The surface covered by this nanobody was mostly helical, with exposed hydrophobic side chains beside a stretch rich in glutamate and arginine. It belonged to N-(5'-phosphoribosyl)anthranilate isomerase from Alphaproteobacteria, and the sequence may represent a single domain.

Target: MENLPPNHSPEAFLADVFGTRLVRDGKVLRRSARDIERYFGKEVFVEEVYRRGFRAIENAGQIIVFCNRDPVRILRPKSASYSRHDI

Starting nanobody: QVQLQESGGGLVQPGGSLRLSCAASGFTGDNYYLYWVRQAPGEGREWVSVIRLINGKTYYADSVKGRFTIARDNVKNTLYLLMDSLKSDDTAVYYCAAMEVREDSTTLKFHWGQGTQVTVSS

In silico complex, binder last:
């Protein structure tokens, strides 16, 4: 890799995302959406996430990758009848 | 082993066209993404276009959509980038690259060519 710092090569970035112990242990990763677009293209990256059976979400310029095959659920509070407290 | 050799770079005026070629050999199967990636002076590398070897699906960065076309000649094992409507900010070294998709989830590997210079100036 010409002129790139050792830790910022496209190959090192890929290994950091998919080759980590966190990936092997079914953990959660957070990465910059801009870096993913720059090095891979977001569409290709998402295809590789899905090919592994993983899921990803994007929020505030970050991509969160869930490195396991379990579904992701968006949690919401249960409805509450607390209208007298209109805060 | 995968070998990639770019050619076709040069000096062109704004609004002009170029065709880059990449002679590509040594693939082990068809699980590759073939990239054009560019690096402008003082910048990091950025993807330009991709074709998936197994199914021919193509992808383009927003900055080049509608102006660049990626294509592959599977008889000659040659990857092309047709560049039209060139602008000064397209000036860069253009690399051909192959991202090998491995079956296990722990490894990815890029193979890189040496690069070809494209200069767009009036």
């Amino acid at each position: 890799m010409e002129n790139l710092p050792p830790n910022h090569s496209p190959e090192a970035f890929l290994a950091d995302v998919f080759g980590t112990r966190l990936v092997r242990d079914g953990k959660v990763l957070r990465r910059s959406a801009r870096d993913i677009e720059r090095y891979f293209g977001k569409e290709v990256f998402v295809e590789e996430v899905y090919r592994r059976g993983f899921r990803a979400i994007e929020n505030a310029g970050q991509i969160i990758v869930f490195c396991n095959r379990d579904p992701v659920r968006i949690l919401r509070p249960k409805s509450a009848s607390y209208s007298r407290h209109d805060i | 082993q995968v070998q990639l050799q770019e050619s076709g770079g040069g000096l062109v005026q704004p609004g002009g066209s170029l065709r880059l070629s990449c002679a590509a050999s040594g693939f082990t199967g068809d699980n590759y993404y073939l990239y054009w990636v560019r690096q402008a002076p003082g910048e990091g590398r950025e993807w330009v276009s991709v074709i998936r070897l197994i199914n021919g699906k193509t992808y383009y960065a927003d900055s080049v959509k509608g102006r660049f076309t990626i294509a592959r000649d599977n008889v000659k094992n040659t990857l092309y980038l047709l560049m039209d409507s060139l602008k000064s900010d397209d000036t860069a070294v253009y690399y051909c690259a192959a991202m090998e998709v491995r079956e296990d989830s722990t490894t990815l590997k890029f193979h890189w060519g040496q690069g070809t210079q494209v200069t767009v100036s009036s």

All structures and outcomes were computed rather than measured, with each effect judged by comparing predicted interfaces. Numbering runs sequentially along each chain and follows no antibody scheme.

At the start, the binder's framework W47 lay against target E37, R38, F40 and G41, and its Y35 and M99 also met F40. Binder Y33, K57 and Y59 engaged the target's glutamates, while L108 and F110 covered target L14. Each design was made from, and compared with, the best one so far, called the parent.

## Design 1: F110H

F110H made predicted binding much weaker. This CDR3 phenylalanine had rested against target L14, and the variant could not be placed reliably. Histidine is smaller and more polar, so it probably suited the hydrophobic patch poorly.

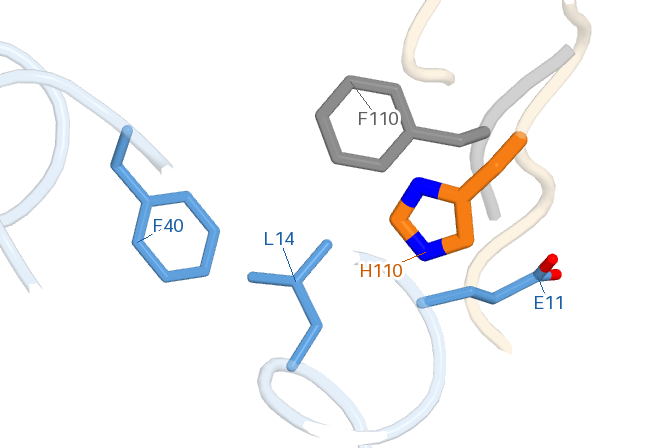
F110H is overlaid on the parent's pose, with the old side chain gray, the new one orange, and target E11, L14 and F40 blue. In every panel, a dashed line is a polar contact in that particular model; a bond that most other predictions lack is treated as absent in the text.

## Design 2: Y33N, E103Q

With Y33N and E103Q, predicted binding was far weaker. In CDR1, Y33 had contacted target V44 and hydrogen-bonded to E47 and E48, whereas CDR3's E103 only grazed target R51. The new pose was uncertain, but losing the tyrosine seemed the likelier cause.

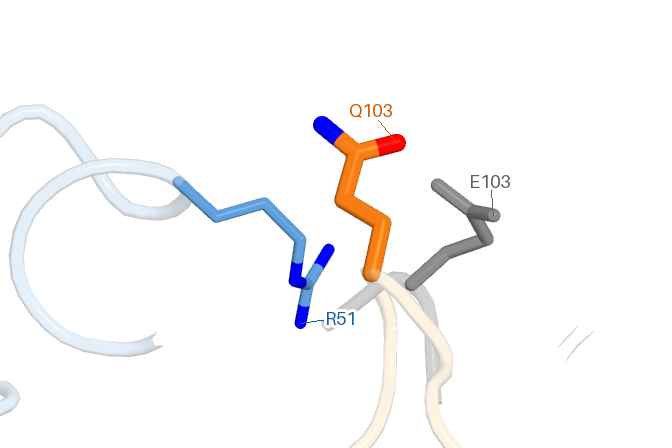
E103Q is shown on the parent's pose near target R51.

## Design 3: N55D, K109Y

N55D and K109Y left predicted binding about the same. Neither position, in CDR2 and CDR3 respectively, held a steady target contact before or after. Binder R52 gained a salt bridge to target E47 without evident benefit, and the parent was kept.

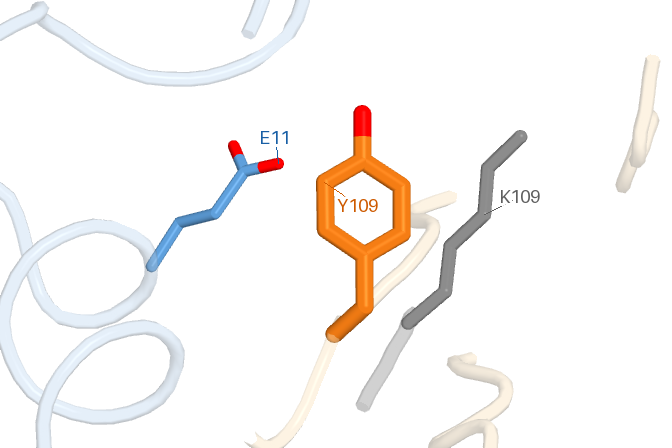
K109Y appears with target E11.

## Design 4: Y35H, Y59N, E103Q, F110T

Together, Y35H, Y59N, E103Q and F110T greatly weakened predicted binding. Binder Y35 had hydrogen-bonded to the backbone of target F40, CDR2's Y59 had lain along target E43, V44 and E47, and F110 had covered target L14. Removing three aromatic side chains plausibly explained the lack of a dependable pose, though no single replacement could be blamed.

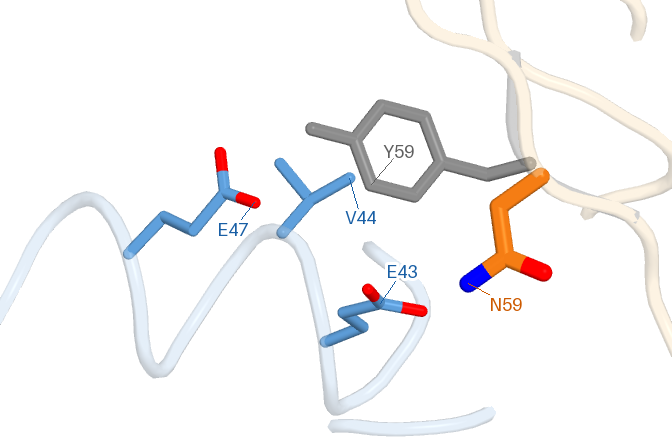
Y59N is overlaid on the parent's pose beside target E43, V44 and E47.

## Design 5: Y35L, F110V

Y35L with F110V also gave much weaker predicted binding. The rings that had met target F40 and L14 became smaller aliphatic groups, whose contacts could not be established. Hydrophobicity alone was apparently insufficient at one or both positions.

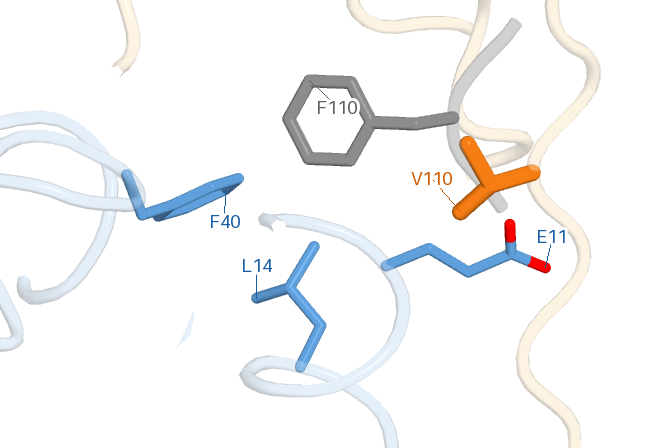
F110V is shown with target E11, L14 and F40.

## Design 6: Y35V, V101Q, S105M, F110N

The combination Y35V, V101Q, S105M and F110N weakened predicted binding sharply. Besides altering the same two aromatic positions, it changed CDR3's V101, which had leaned on target E48 and R51, and S105, which had brushed target F18 and R52. No trustworthy pose emerged, and the lost rings may have been enough to account for that.

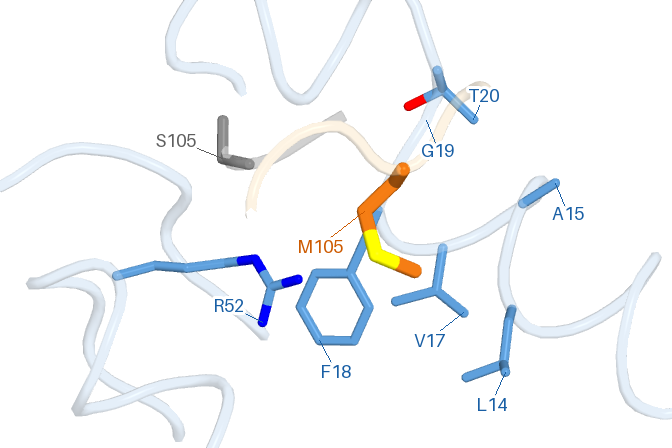
S105M is placed on the parent's pose among target residues including F18 and R52.

## Design 7: D30N

After D30N, predicted binding was essentially unchanged. Neither side chain at this CDR1 position made lasting contact with the target, so the charge probably mattered little. The replacement was not retained.

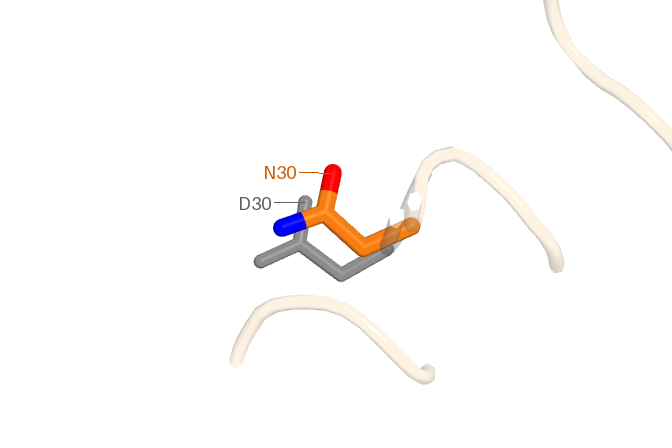
D30N is shown with no target residue near enough to draw.

## Design 8: G29N, T106P

G29N and T106P made little difference to predicted binding. Position 29 in CDR1 had no consistent target partner either way. In CDR3, T106 had touched target R24 and proline met G19 instead, apparently an even trade. The parent stayed.

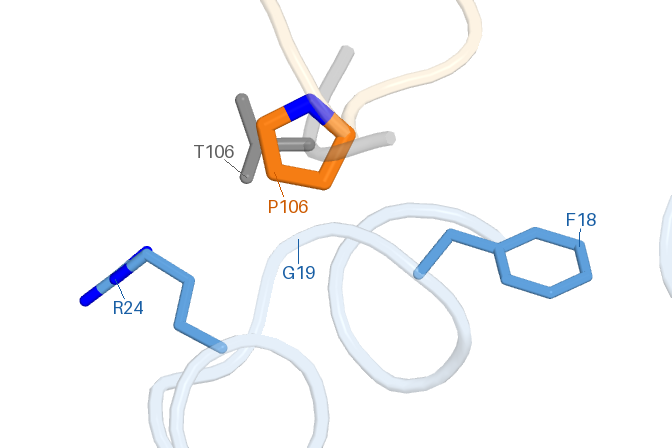
T106P appears with target F18, G19 and R24.

## Design 9: M99G

M99G weakened predicted binding. The CDR3 methionine had pressed against target F40, and glycine has no side chain to fill that space. Although the resulting pose was unreliable, lost hydrophobic packing was a reasonable explanation.

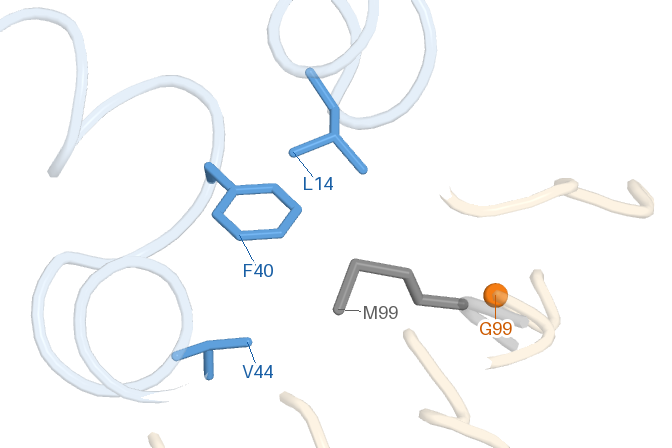
M99G is shown with target L14, F40 and V44.

## Design 10: Y33R, V101P

For Y33R with V101P, predicted binding was weaker. The original pair had covered target V44, E48 and R51, and the variant had no well-defined pose. Arginine could complement the nearby glutamates, but it may not have matched the tyrosine's packing, or proline may have distorted CDR3.

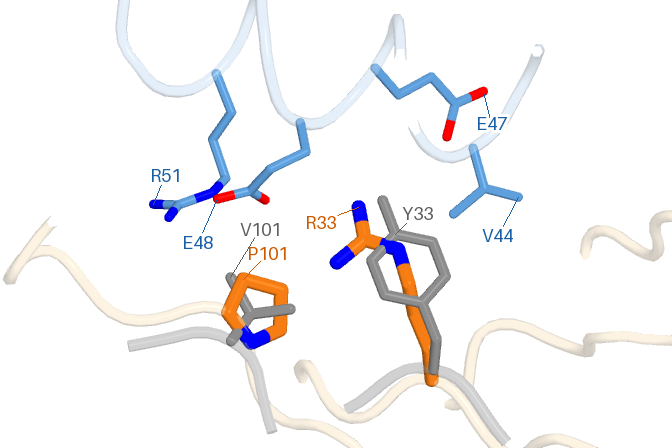
Y33R and V101P appear with target V44, E47, E48 and R51.

## Design 11: I54S, S105R, K109Y, F110W

I54S, S105R, K109Y and F110W made predicted binding stronger, and all four passed into the new parent. Where F110 had met target L14, the broader tryptophan reached A15 and F40. Binder positions 54 and 109 still lacked steady contacts, and R105 only skimmed target R52. Elsewhere, binder L108 lost contact with target L14, and binder R52 formed a salt bridge with target E47.

That bridge and K109Y had both appeared without benefit in design 3. Tryptophan was therefore a plausible contributor, though it was never tested alone.

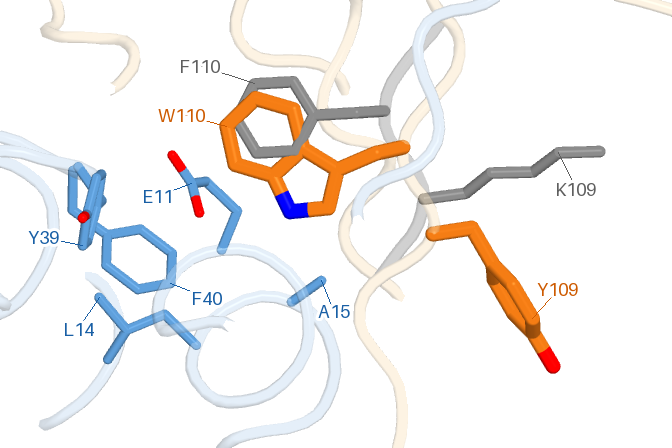
F110W and K109Y are shown with target E11, L14, A15, Y39 and F40.

## Design 12: V101D, R102Y

V101D and R102Y led to weaker predicted binding. Valine had rested on target E48 and R51, while aspartate paired with R51 but brought its negative charge close to E48. Binder position 102 made only glancing contacts before and after. Binder W47 also lost its packing against target F40, and binder R52 its bridge to target E47. Repulsion and these losses may have outweighed the new ion pair.

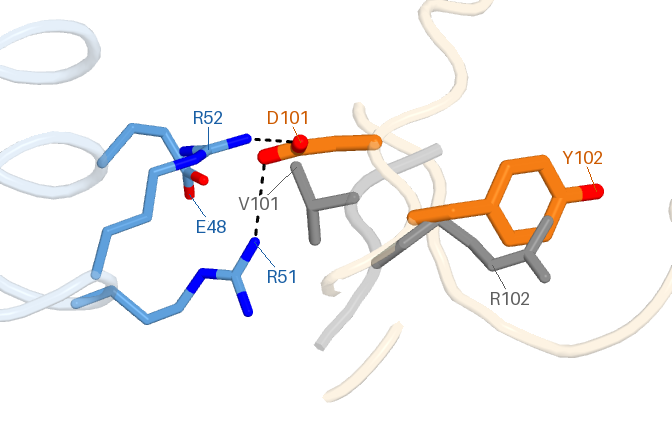
V101D and R102Y appear with target E48, R51 and R52.

## Design 13: D104G

D104G strengthened predicted binding and was carried forward. Neither residue touched the target consistently, so contacts did not explain the gain. Glycine might have let CDR3 bend more comfortably.

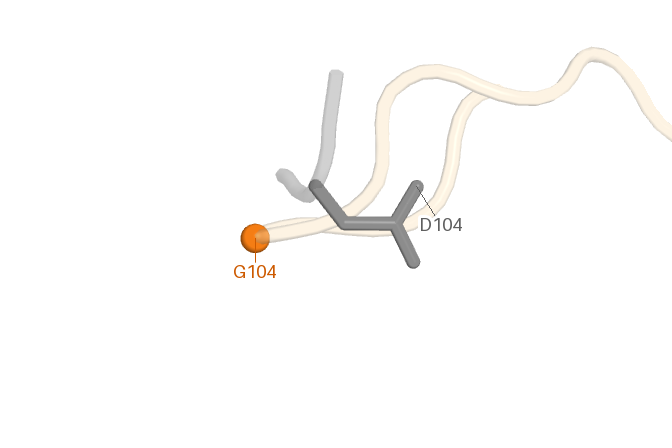
D104G is shown without target residues, none being close enough to draw.

## Design 14: V101R

With V101R, predicted binding became weaker. Arginine kept the packing against target E48 and R51 and added a salt bridge to E48, but placed positive charge beside R51. Binder V50 lost contact with target V44, although a like-charge approach between binder R52 and target R51 also disappeared. As in design 12, a charge between opposite charges probably could not attract one without repelling the other.

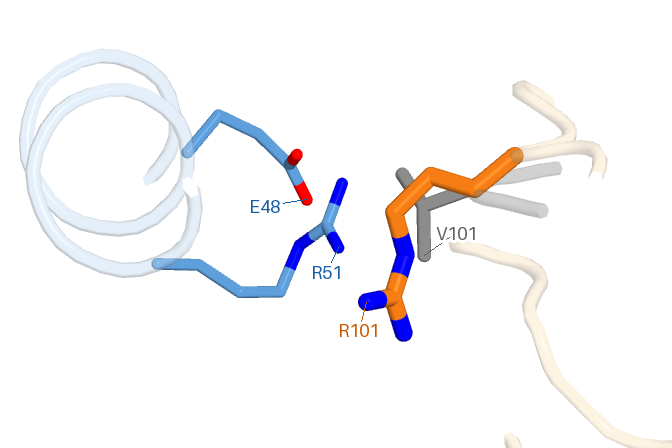
V101R appears with target E48 and R51.

## Design 15: Y59E, L108I

Y59E and L108I left predicted binding far weaker. Binder Y59 had lain across target E43 and V44 and hydrogen-bonded to E47, while L108 had fitted against target F18 and F40. The variant could not be positioned with confidence. Glutamate may have been repelled by the acidic helix, and isoleucine's different branching may have disturbed the packing.

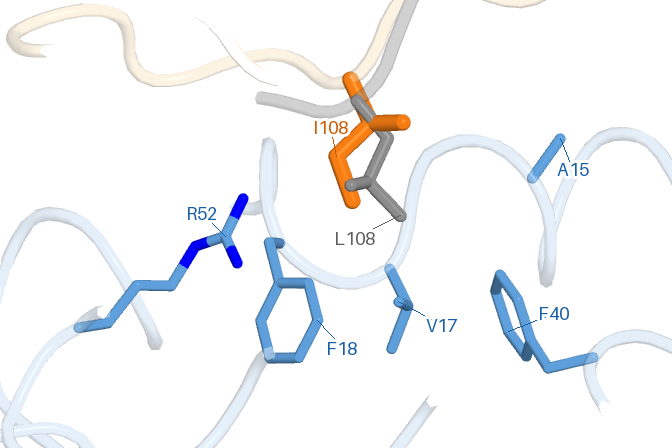
L108I is overlaid on the parent's pose with target A15, V17, F18, F40 and R52.

## Design 16: T106P, T107R

T106P with T107R gave stronger predicted binding, and both were kept. In the parent, T106 had contacted target F18 and V23, with hydrogen bonds to target F18 and R52. Proline instead sat against target T20 and V23. Binder T107 had only brushed the surface, whereas arginine lay on target A15 and formed a salt bridge with D16.

T106P had brought no gain in design 8, which suggested a role for arginine, but that comparison involved a different parent and companion replacement.

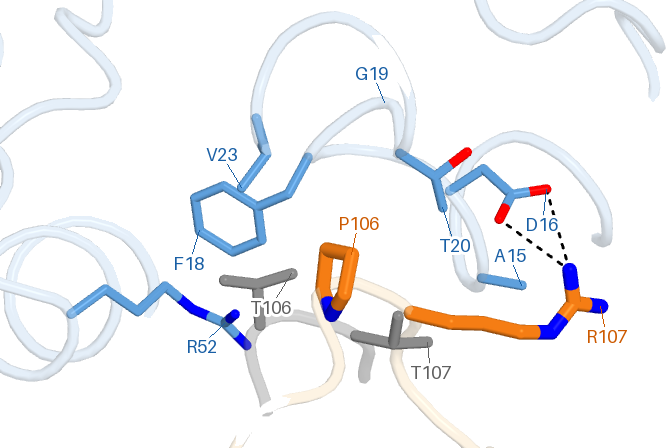
T106P and T107R are shown with target residues including A15, D16, T20 and V23.

## What the predictions favored

Design 16 was the best overall, with far stronger predicted binding than the start. It carried I54S, D104G, S105R, T106P, T107R, K109Y and F110W.

Final nanobody: QVQLQESGGGLVQPGGSLRLSCAASGFTGDNYYLYWVRQAPGEGREWVSVIRLSNGKTYYADSVKGRFTIARDNVKNTLYLLMDSLKSDDTAVYYCAAMEVREGRPRLYWHWGQGTQVTVSS

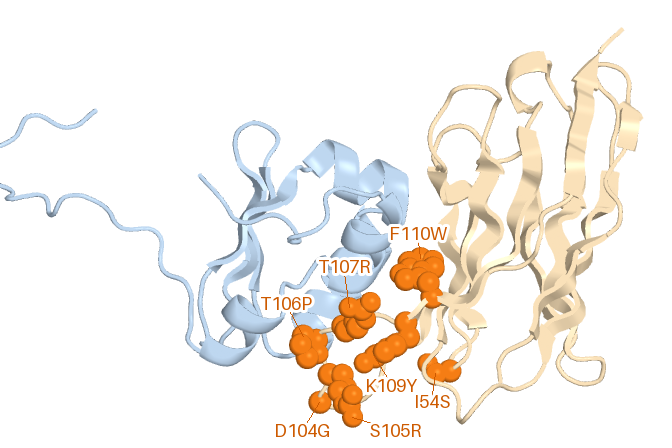
The final complex shows the target in pale blue and the binder in pale orange, with side chains changed from the start as orange spheres.

The predictions favored surrounding target F40 with bulky hydrophobic side chains, supplied by binder Y35, W47, M99, L108 and W110. The last of these also contacted target L14 and hydrogen-bonded to its backbone in the final model. Along the acidic helix, the favored binder kept tyrosines at 33 and 59 for packing and hydrogen bonds, with its K57 and R52 providing complementary charge. In CDR3, the predictions preferred glycine at 104 and the proline-arginine pair at 106 and 107, which reached target V23 and D16.

The replacements to avoid, by these predictions, were those that shrank the aromatic contacts or removed the side chain at binder position 99, placed a charge at 101 between target E48 and R51, or, less certainly, put an acid at 59 facing the target's glutamates.